Our target was a DUF4149 domain-containing protein from Actinomycetota. Its site was a largely helical, hydrophobic surface, with a few polar residues inside it and arginines along one edge.

The target sequence: MSPWLQAGLAGAVAATAWGLAEPLDQRLFRFPYSDIAILGMFVTRGPHWRAYGWAMHIANGAVAGVVFWALFEWVGTNAFWFAIGFAMVEHLVTYPLTLLTDRLHPARGAPELPPMSRSGRAFAQATFRHLLFGIVLGLLVSI

The starting binder, 90 residues long: SLPPPEEFVDYLFDMLDQSDPKSAIRGIFKAEADTVAYILGATAAGDFEIHDRILDILEERYERLKEEDPDSALYKNFYGFLFVIWFFRN

Co-folded model of the target and the binder:
Amino acid sequence: MSPWLQAGLAGAVAATAWGLAEPLDQRLFRFPYSDIAILGMFVTRGPHWRAYGWAMHIANGAVAGVVFWALFEWVGTNAFWFAIGFAMVEHLVTYPLTLLTDRLHPARGAPELPPMSRSGRAFAQATFRHLLFGIVLGLLVSI
Amino acid sequence: SLPPPEEFVDYLFDMLDQSDPKSAIRGIFKAEADTVAYILGATAAGDFEIHDRILDILEERYERLKEEDPDSALYKNFYGFLFVIWFFRN
């Protein structure tokens, strides 16, 4: 299996872990925010939004895995810690864009999409999910 | 220093107003990067009113485009800009 395919599959698995963890972190942080819903409800408000959200999220995880591998080959450092760093940098750089979700997302205000801007709980949940992604990605590309 | 919010939104819409698919894709990613930089710059300056102002302008102009010109390249590219933002958050 090529390293690029392996990294893509590792990213897809990491995204699956993220999506499966959402119900857990929603209970832990007592906040109903769902990234699957952000993606799925952008496409449809109908009953299939979960399927679209999952599909797009897993696809994005695979893309992130490939991007990670490209950066890893260029830098040439410890893959496990680099994967975690990759996920955390991506999270922190792009988190300000959640301001746009509250105002412009077509499903804003749905139970799965509460106001997130300036919410410490939303930030903690997003941090947890990106950390989980980085750990799973890093473990899988290290074997 | 940060440009006024109105000037930034005009700049953003100029980047997105592209009929050529390759230019549209480049404009969307450039718009994403520049929007992140603008929001972070306002945060670093402690100017949270600029956050609200840029969001008010974006919402008004997006809704106007959606109502008045939904088949335009600009509307379609702004929709794509929103998709890219939320896709890469997740």
């Amino acid at each position: 299996m090529s390293p690029w395919l392996q990294a893509g599959l590792a990213g897809a698995v990491a995204a699956t872990a993220w999506g499966l963890a959402e119900p857990l972190d929603q209970r832990l942080f007592r906040f109903p925010y769902s990234d699957i819903a952000i993606l799925g409800m952008f496409v449809t408000r109908g009953p299939h939004w979960r399927a679209y959200g999952w599909a797009m999220h897993i696809a994005n995880g695979a893309v992130a895995g490939v991007v990670f591998w490209a950066l890893f080959e260029w830098v040439g450092t410890n893959a496990f810690w680099f994967a975690i760093g990759f996920a955390m940098v991506e999270h922190l750089v792009t988190y300000p864009l959640t301001l746009l979700t509250d105002r412009l997302h077509p499903a804003r205000g749905a139970p799965e999409l509460p106001p997130m801007s300036r919410s410490g709980r939303a930030f903690a949940q997003a941090t947890f999910r990106h950390l989980l992604f980085g750990i799973v990605l890093g473990l899988l590309v290290s074997i | 220093s940060l440009p006024p919010p109105e000037e930034f939104v005009d700049y953003l819409f100029d980047m997105l107003d592209q009929s050529d698919p390759k230019s549209a894709i480049r404009g969307i990613f450039k718009a994403e990067a520049d929007t992140v930089a603008y929001i972070l710059g306002a945060t670093a300056a402690g100017d949270f009113e600029i956050h609200d102002r840029i969001l008010d302008i974006l919402e008004e102009r997006y809704e106007r485009l959606k109502e008045e010109d939904p088949d335009s390249a600009l509307y379609k590219n702004f929709y794509g800009f929103l998709f890219v933002i939320w896709f890469f958050r997740n």

Every structure and outcome here was computed, and none came from an assay. Each round altered the best design so far, the incumbent, and only an improvement was carried forward.

## Round 1

We began with L55I + E59D + N90F. Binder L55 touched target L99, L100 and R103, E59 paired with target R103 and R108, and N90 met target D35 and L39. The variant showed essentially unchanged predicted binding. D59 kept only the R103 salt bridge, while binder R89 gained one to target D35, so losses and gains may have cancelled.

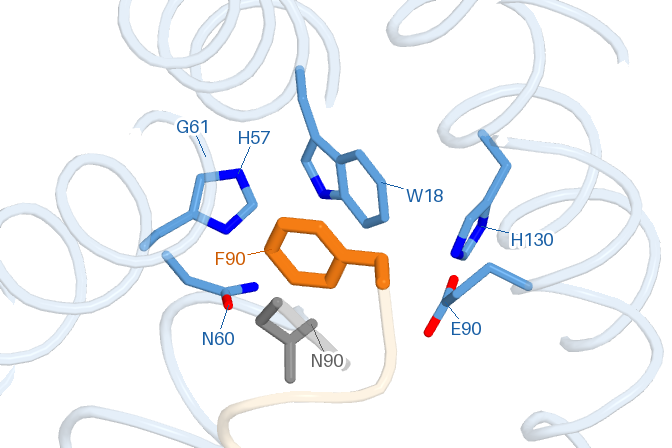
N90F near target N60 and E90, the old binder overlaid on the new pose, with the old side chain gray, the new orange and target residues blue. Each close-up shows one of several predicted models, with close polar atoms joined by dashes; the text counts only contacts that most of the models share.

## Round 2

W86D replaced a tryptophan that lay against target I38, F42, L104 and H105 and hydrogen-bonded to T101. Predicted affinity climbed sharply, giving a new incumbent. The aspartate kept I38, F42 and the T101 bond, suggesting that this spot suited a compact hydrogen-bonding group better than a bulky ring.

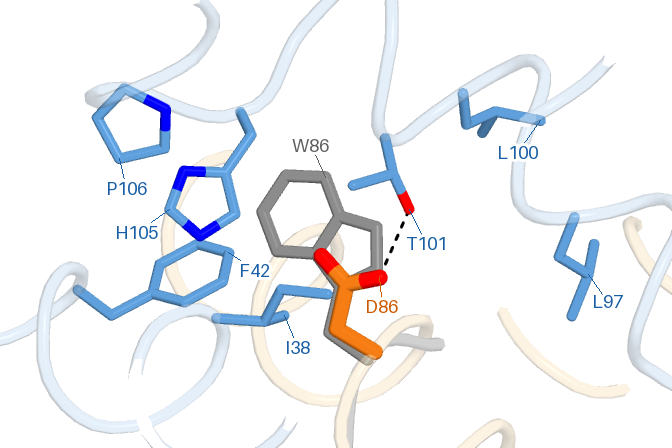
W86D among target I38, F42, T101 and H105.

## Round 3

Next came L82V + F87L + F88L. On the target, L82 had touched F42 and L104, F87 had touched L39 and N60, and F88 had grazed E90 and T94. This was likely a major setback. No reliable pose emerged, though shrinking three hydrophobic side chains plausibly loosened helix 4's packing.

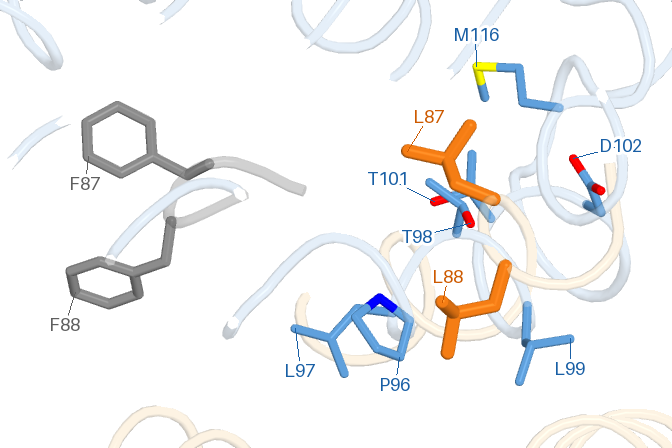
F87L + F88L overlaid on the earlier pose, with target P96, L97, T98 and T101.

## Round 4

Y79R removed a tyrosine that hydrogen-bonded to the target's F42 backbone and rested against F42 and P106. The variant showed far poorer predicted binding. It could not be placed with confidence, so no new contacts explained the drop.

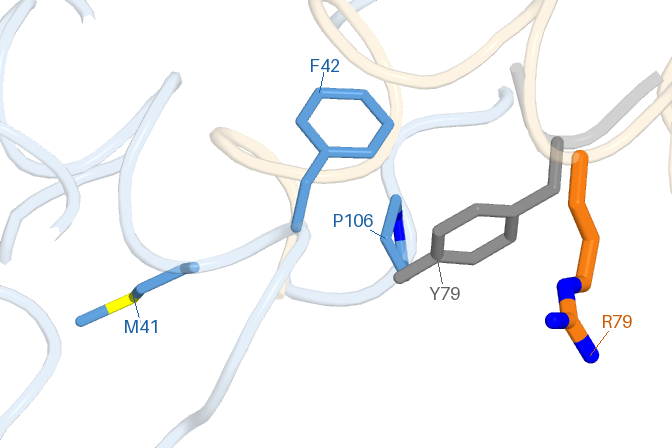
Y79R overlaid on the earlier pose, beside target M41, F42 and P106.

## Round 5

In L40W + L58Y + D86S, the two leucines had touched target V93 and L104 respectively, and D86 had bonded to target T101. Modelled affinity slipped. Both new rings found contacts, but S86 reached only target F42. Serine may have been too short, though its effect was not isolated.

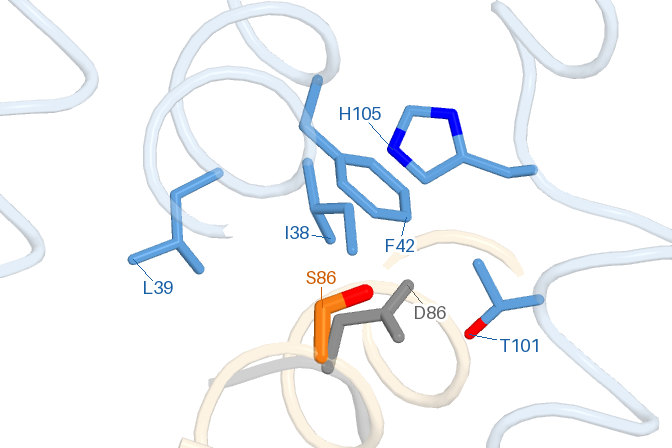
D86S near target I38, F42 and T101.

## Round 6

V36F + H51M + Y79I changed residues lying against target L97, L99 and F42, respectively. The combination was likely a large setback. F36 met target T94 instead, M51 and I79 made only glancing contact, and the F42 backbone bond vanished. Poorer fit in several places probably added up.

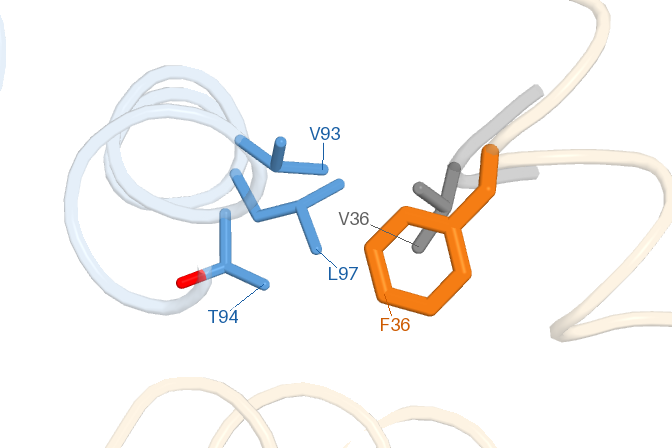
V36F beside target V93, T94 and L97.

## Round 7

Then came E32Y + H51L + R89G. E32 had no steady partner, H51 touched target L99, and R89 lay along target T94, L97 and T98. The variant showed better predicted binding and became the incumbent. Y32 reached L97, L51 kept L99, and G89 only brushed the surface. Less charge beside a greasy patch may have helped, but no single substitution could take the credit.

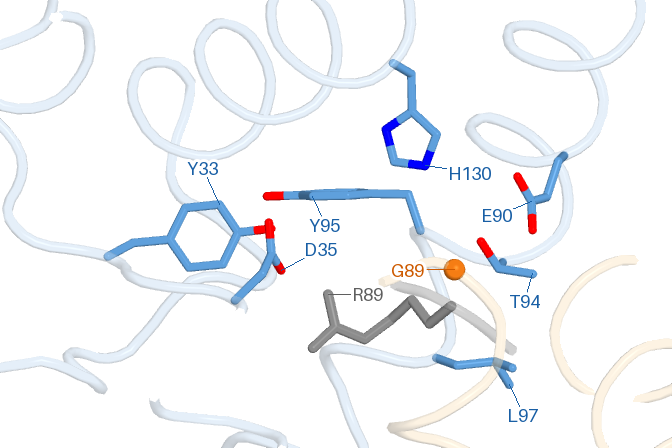
R89G near target E90, T94, L97 and H130.

## Round 8

Y32F + E59Y + D86M altered the binder's contact with target L97, a salt bridge to R103 and the hydrogen bond to T101. Computed affinity slipped. F32 merely grazed L97, and although Y59 and M86 still packed against the target, both polar links were gone. Hydrophobic contact apparently did not replace them.

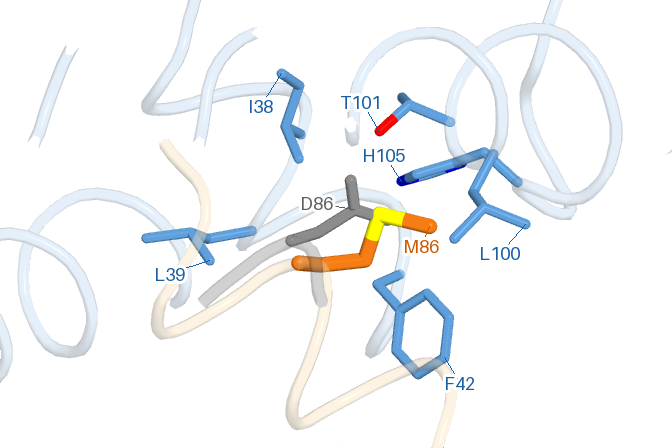
D86M among target I38, F42, T101 and H105.

## Round 9

T43L replaced a threonine that only just reached target P96. It was likely an improvement, and was carried forward. Leucine settled against the proline ring, and its longer, nonpolar side chain presumably outweighed the contacts lost by binder I39 and L51.

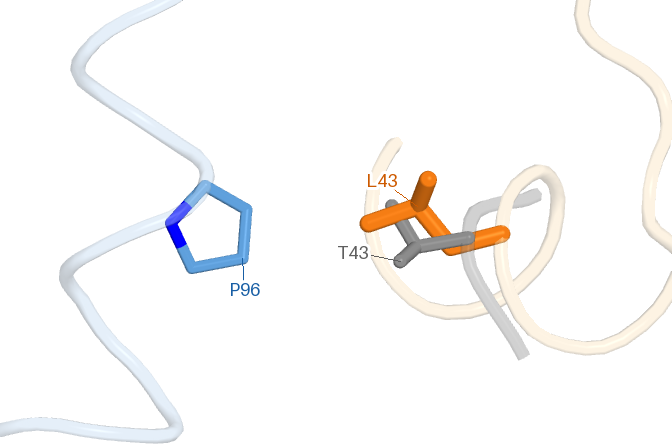
T43L beside target P96.

## Round 10

I39S changed an isoleucine resting on target L100. The variant showed much poorer predicted binding. Serine left L100 and barely reached target L97. A small hydroxyl group was probably poor cover for this leucine-rich surface.

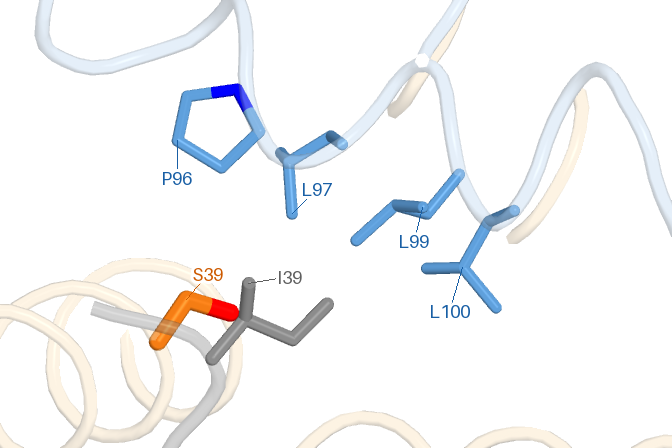
I39S facing target P96, L97, L99 and L100.

## Round 11

Y79R returned on the newer incumbent, where tyrosine still engaged target F42 and P106. Predicted affinity was roughly preserved, and the incumbent stayed. Arginine only skimmed those residues. Set against round 4, this suggested that the intervening substitutions had made the binder less dependent on Y79.

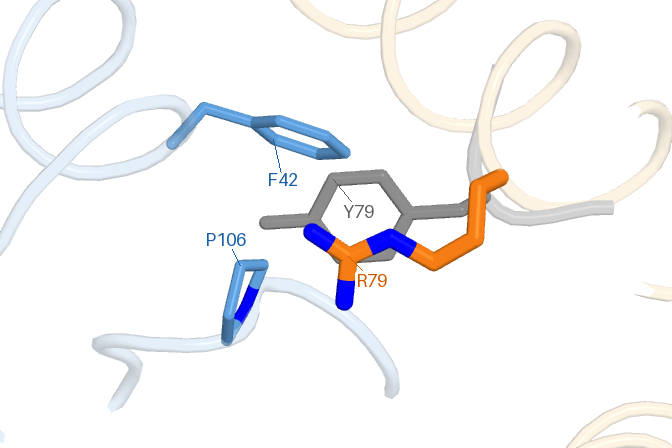
Y79R beside target F42 and P106.

## Round 12

In I25G + F87L + N90A, I25 had no lasting target contact, F87 touched target L39, M56 and N60, and N90 touched target D35 and L39. This was likely a severe setback, and no dependable pose resulted. Glycine may have destabilized helix 2, while F87L, shared with round 3, may have removed an important ring.

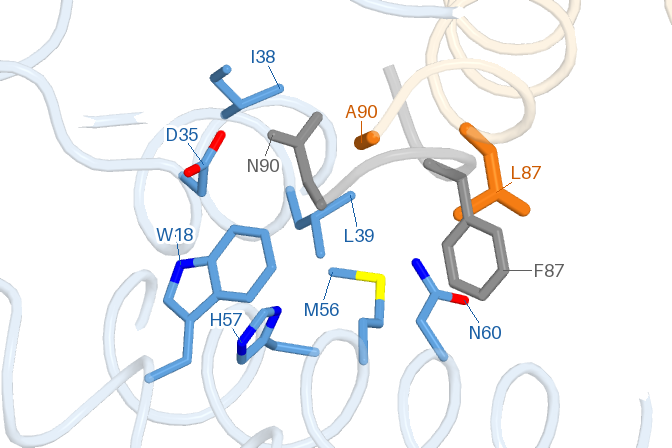
F87L + N90A with target D35, L39, M56 and N60.

## Round 13

F87Y added a hydroxyl to the ring that lay on target L39, M56 and N60. The variant showed about the same predicted binding and was not kept. Tyrosine retained all those contacts, including the backbone hydrogen bond to N60, so the ring seemed to be what mattered.

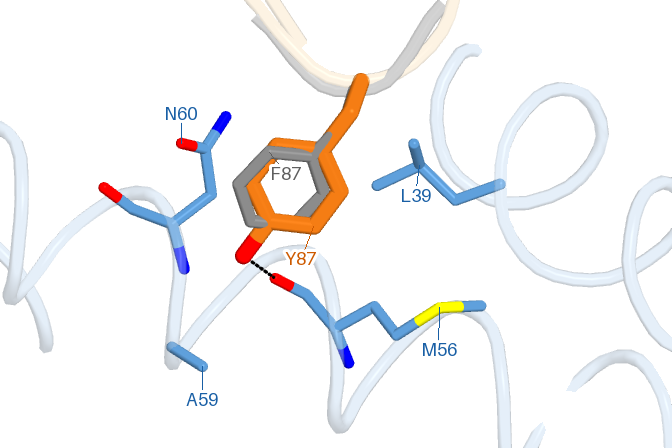
F87Y against target L39, M56, A59 and N60.

## Round 14

Next was I39L + I54F + Y79R. I39 had touched target L100, I54 had no steady partner, and Y79 had engaged target F42 and P106. Predicted affinity climbed, and this became the incumbent. Binder L39 spanned target P96, L97 and L100, whereas F54 and R79 made only light contact. Y79R alone had been neutral on this background, which pointed toward the other two substitutions without separating them.

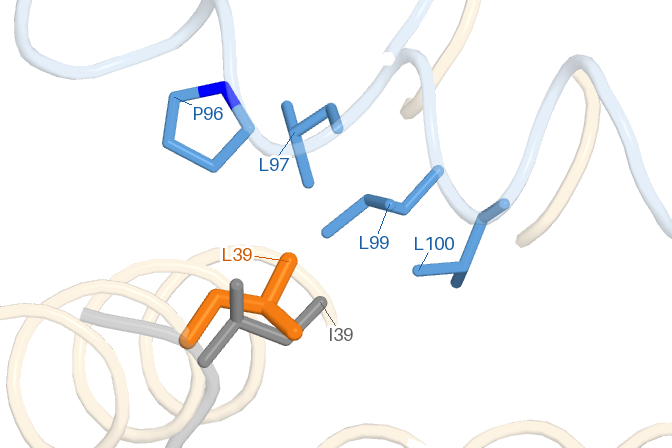
I39L facing target P96, L97, L99 and L100.

## Round 15

In Y32M + L55D + D86M, Y32 had touched target L97, L55 had covered target L99, L100 and R103, and D86 had bonded to target T101. The set was likely a setback. M32 lost its partner, D55 lost L100, and M86 traded the hydrogen bond for packing, as in round 8. Any of these could have contributed.

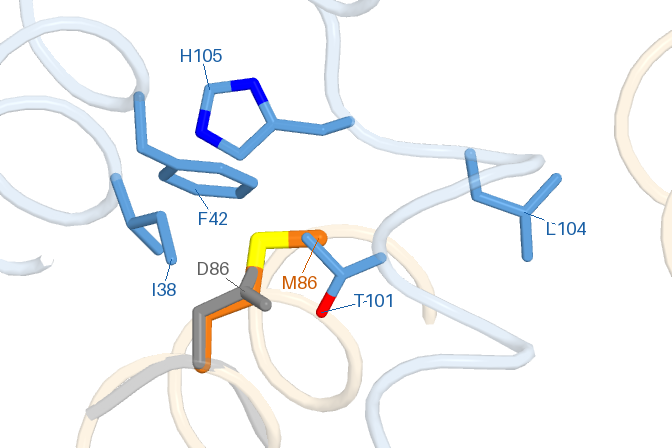
D86M near target I38, F42, T101 and H105.

## Round 16

F88I replaced a ring resting on target V63. Modelled affinity was about preserved, so the incumbent stood. I88 only brushed target N60 and E90, but new backbone hydrogen bonds from binder G89 to target E90 and H130 may have compensated.

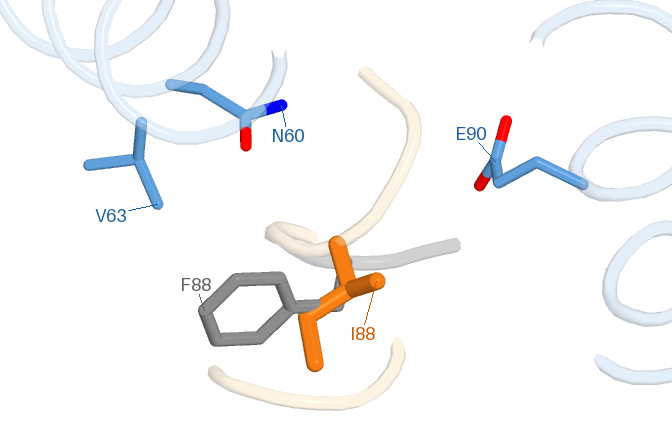
F88I near target N60, V63 and E90.

## The design and the site

The best design overall came from round 14 and was predicted to bind far better than the start. It carried E32Y + I39L + T43L + H51L + I54F + Y79R + W86D + R89G.

Its sequence: SLPPPEEFVDYLFDMLDQSDPKSAIRGIFKAYADTVAYLLGALAAGDFEILDRFLDILEERYERLKEEDPDSALYKNFRGFLFVIDFFGN

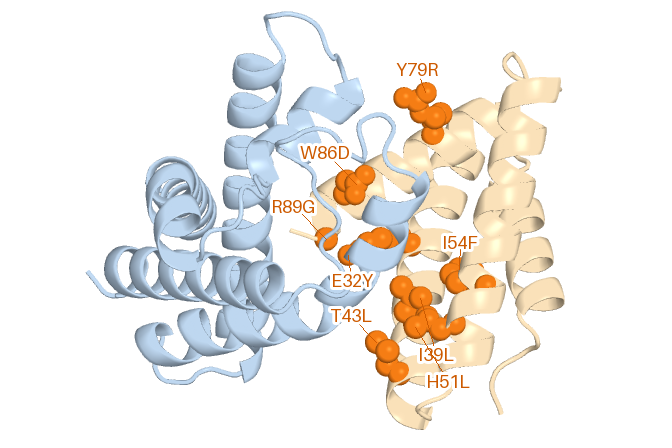
The whole final complex, with the target pale blue, the binder pale orange and side chains that differ from the start as orange spheres.

So what did this target want? First, the predictions favored hydrophobic cover over target V93, P96, L97, L99, L100 and L104. On the binder, that meant leucine or isoleucine at 39 and leucine at 43, supported by Y32, V36, L40, L51 and L55. Along the edge, binder D52, D56, E59 and E63 paired with target arginines.

On helix 4, the predictions favored aspartate at 86, hydrogen-bonded to target T101, with binder L82 and F83 against target F42 and either phenylalanine or tyrosine at 87. Position 88 tolerated isoleucine, while 79 accepted arginine only after other positions had changed.

The clearest things to avoid were serine at 39 and tryptophan at 86. Serine or methionine at 86 and leucine at 87 also appeared only in poorer variants, although always alongside other substitutions.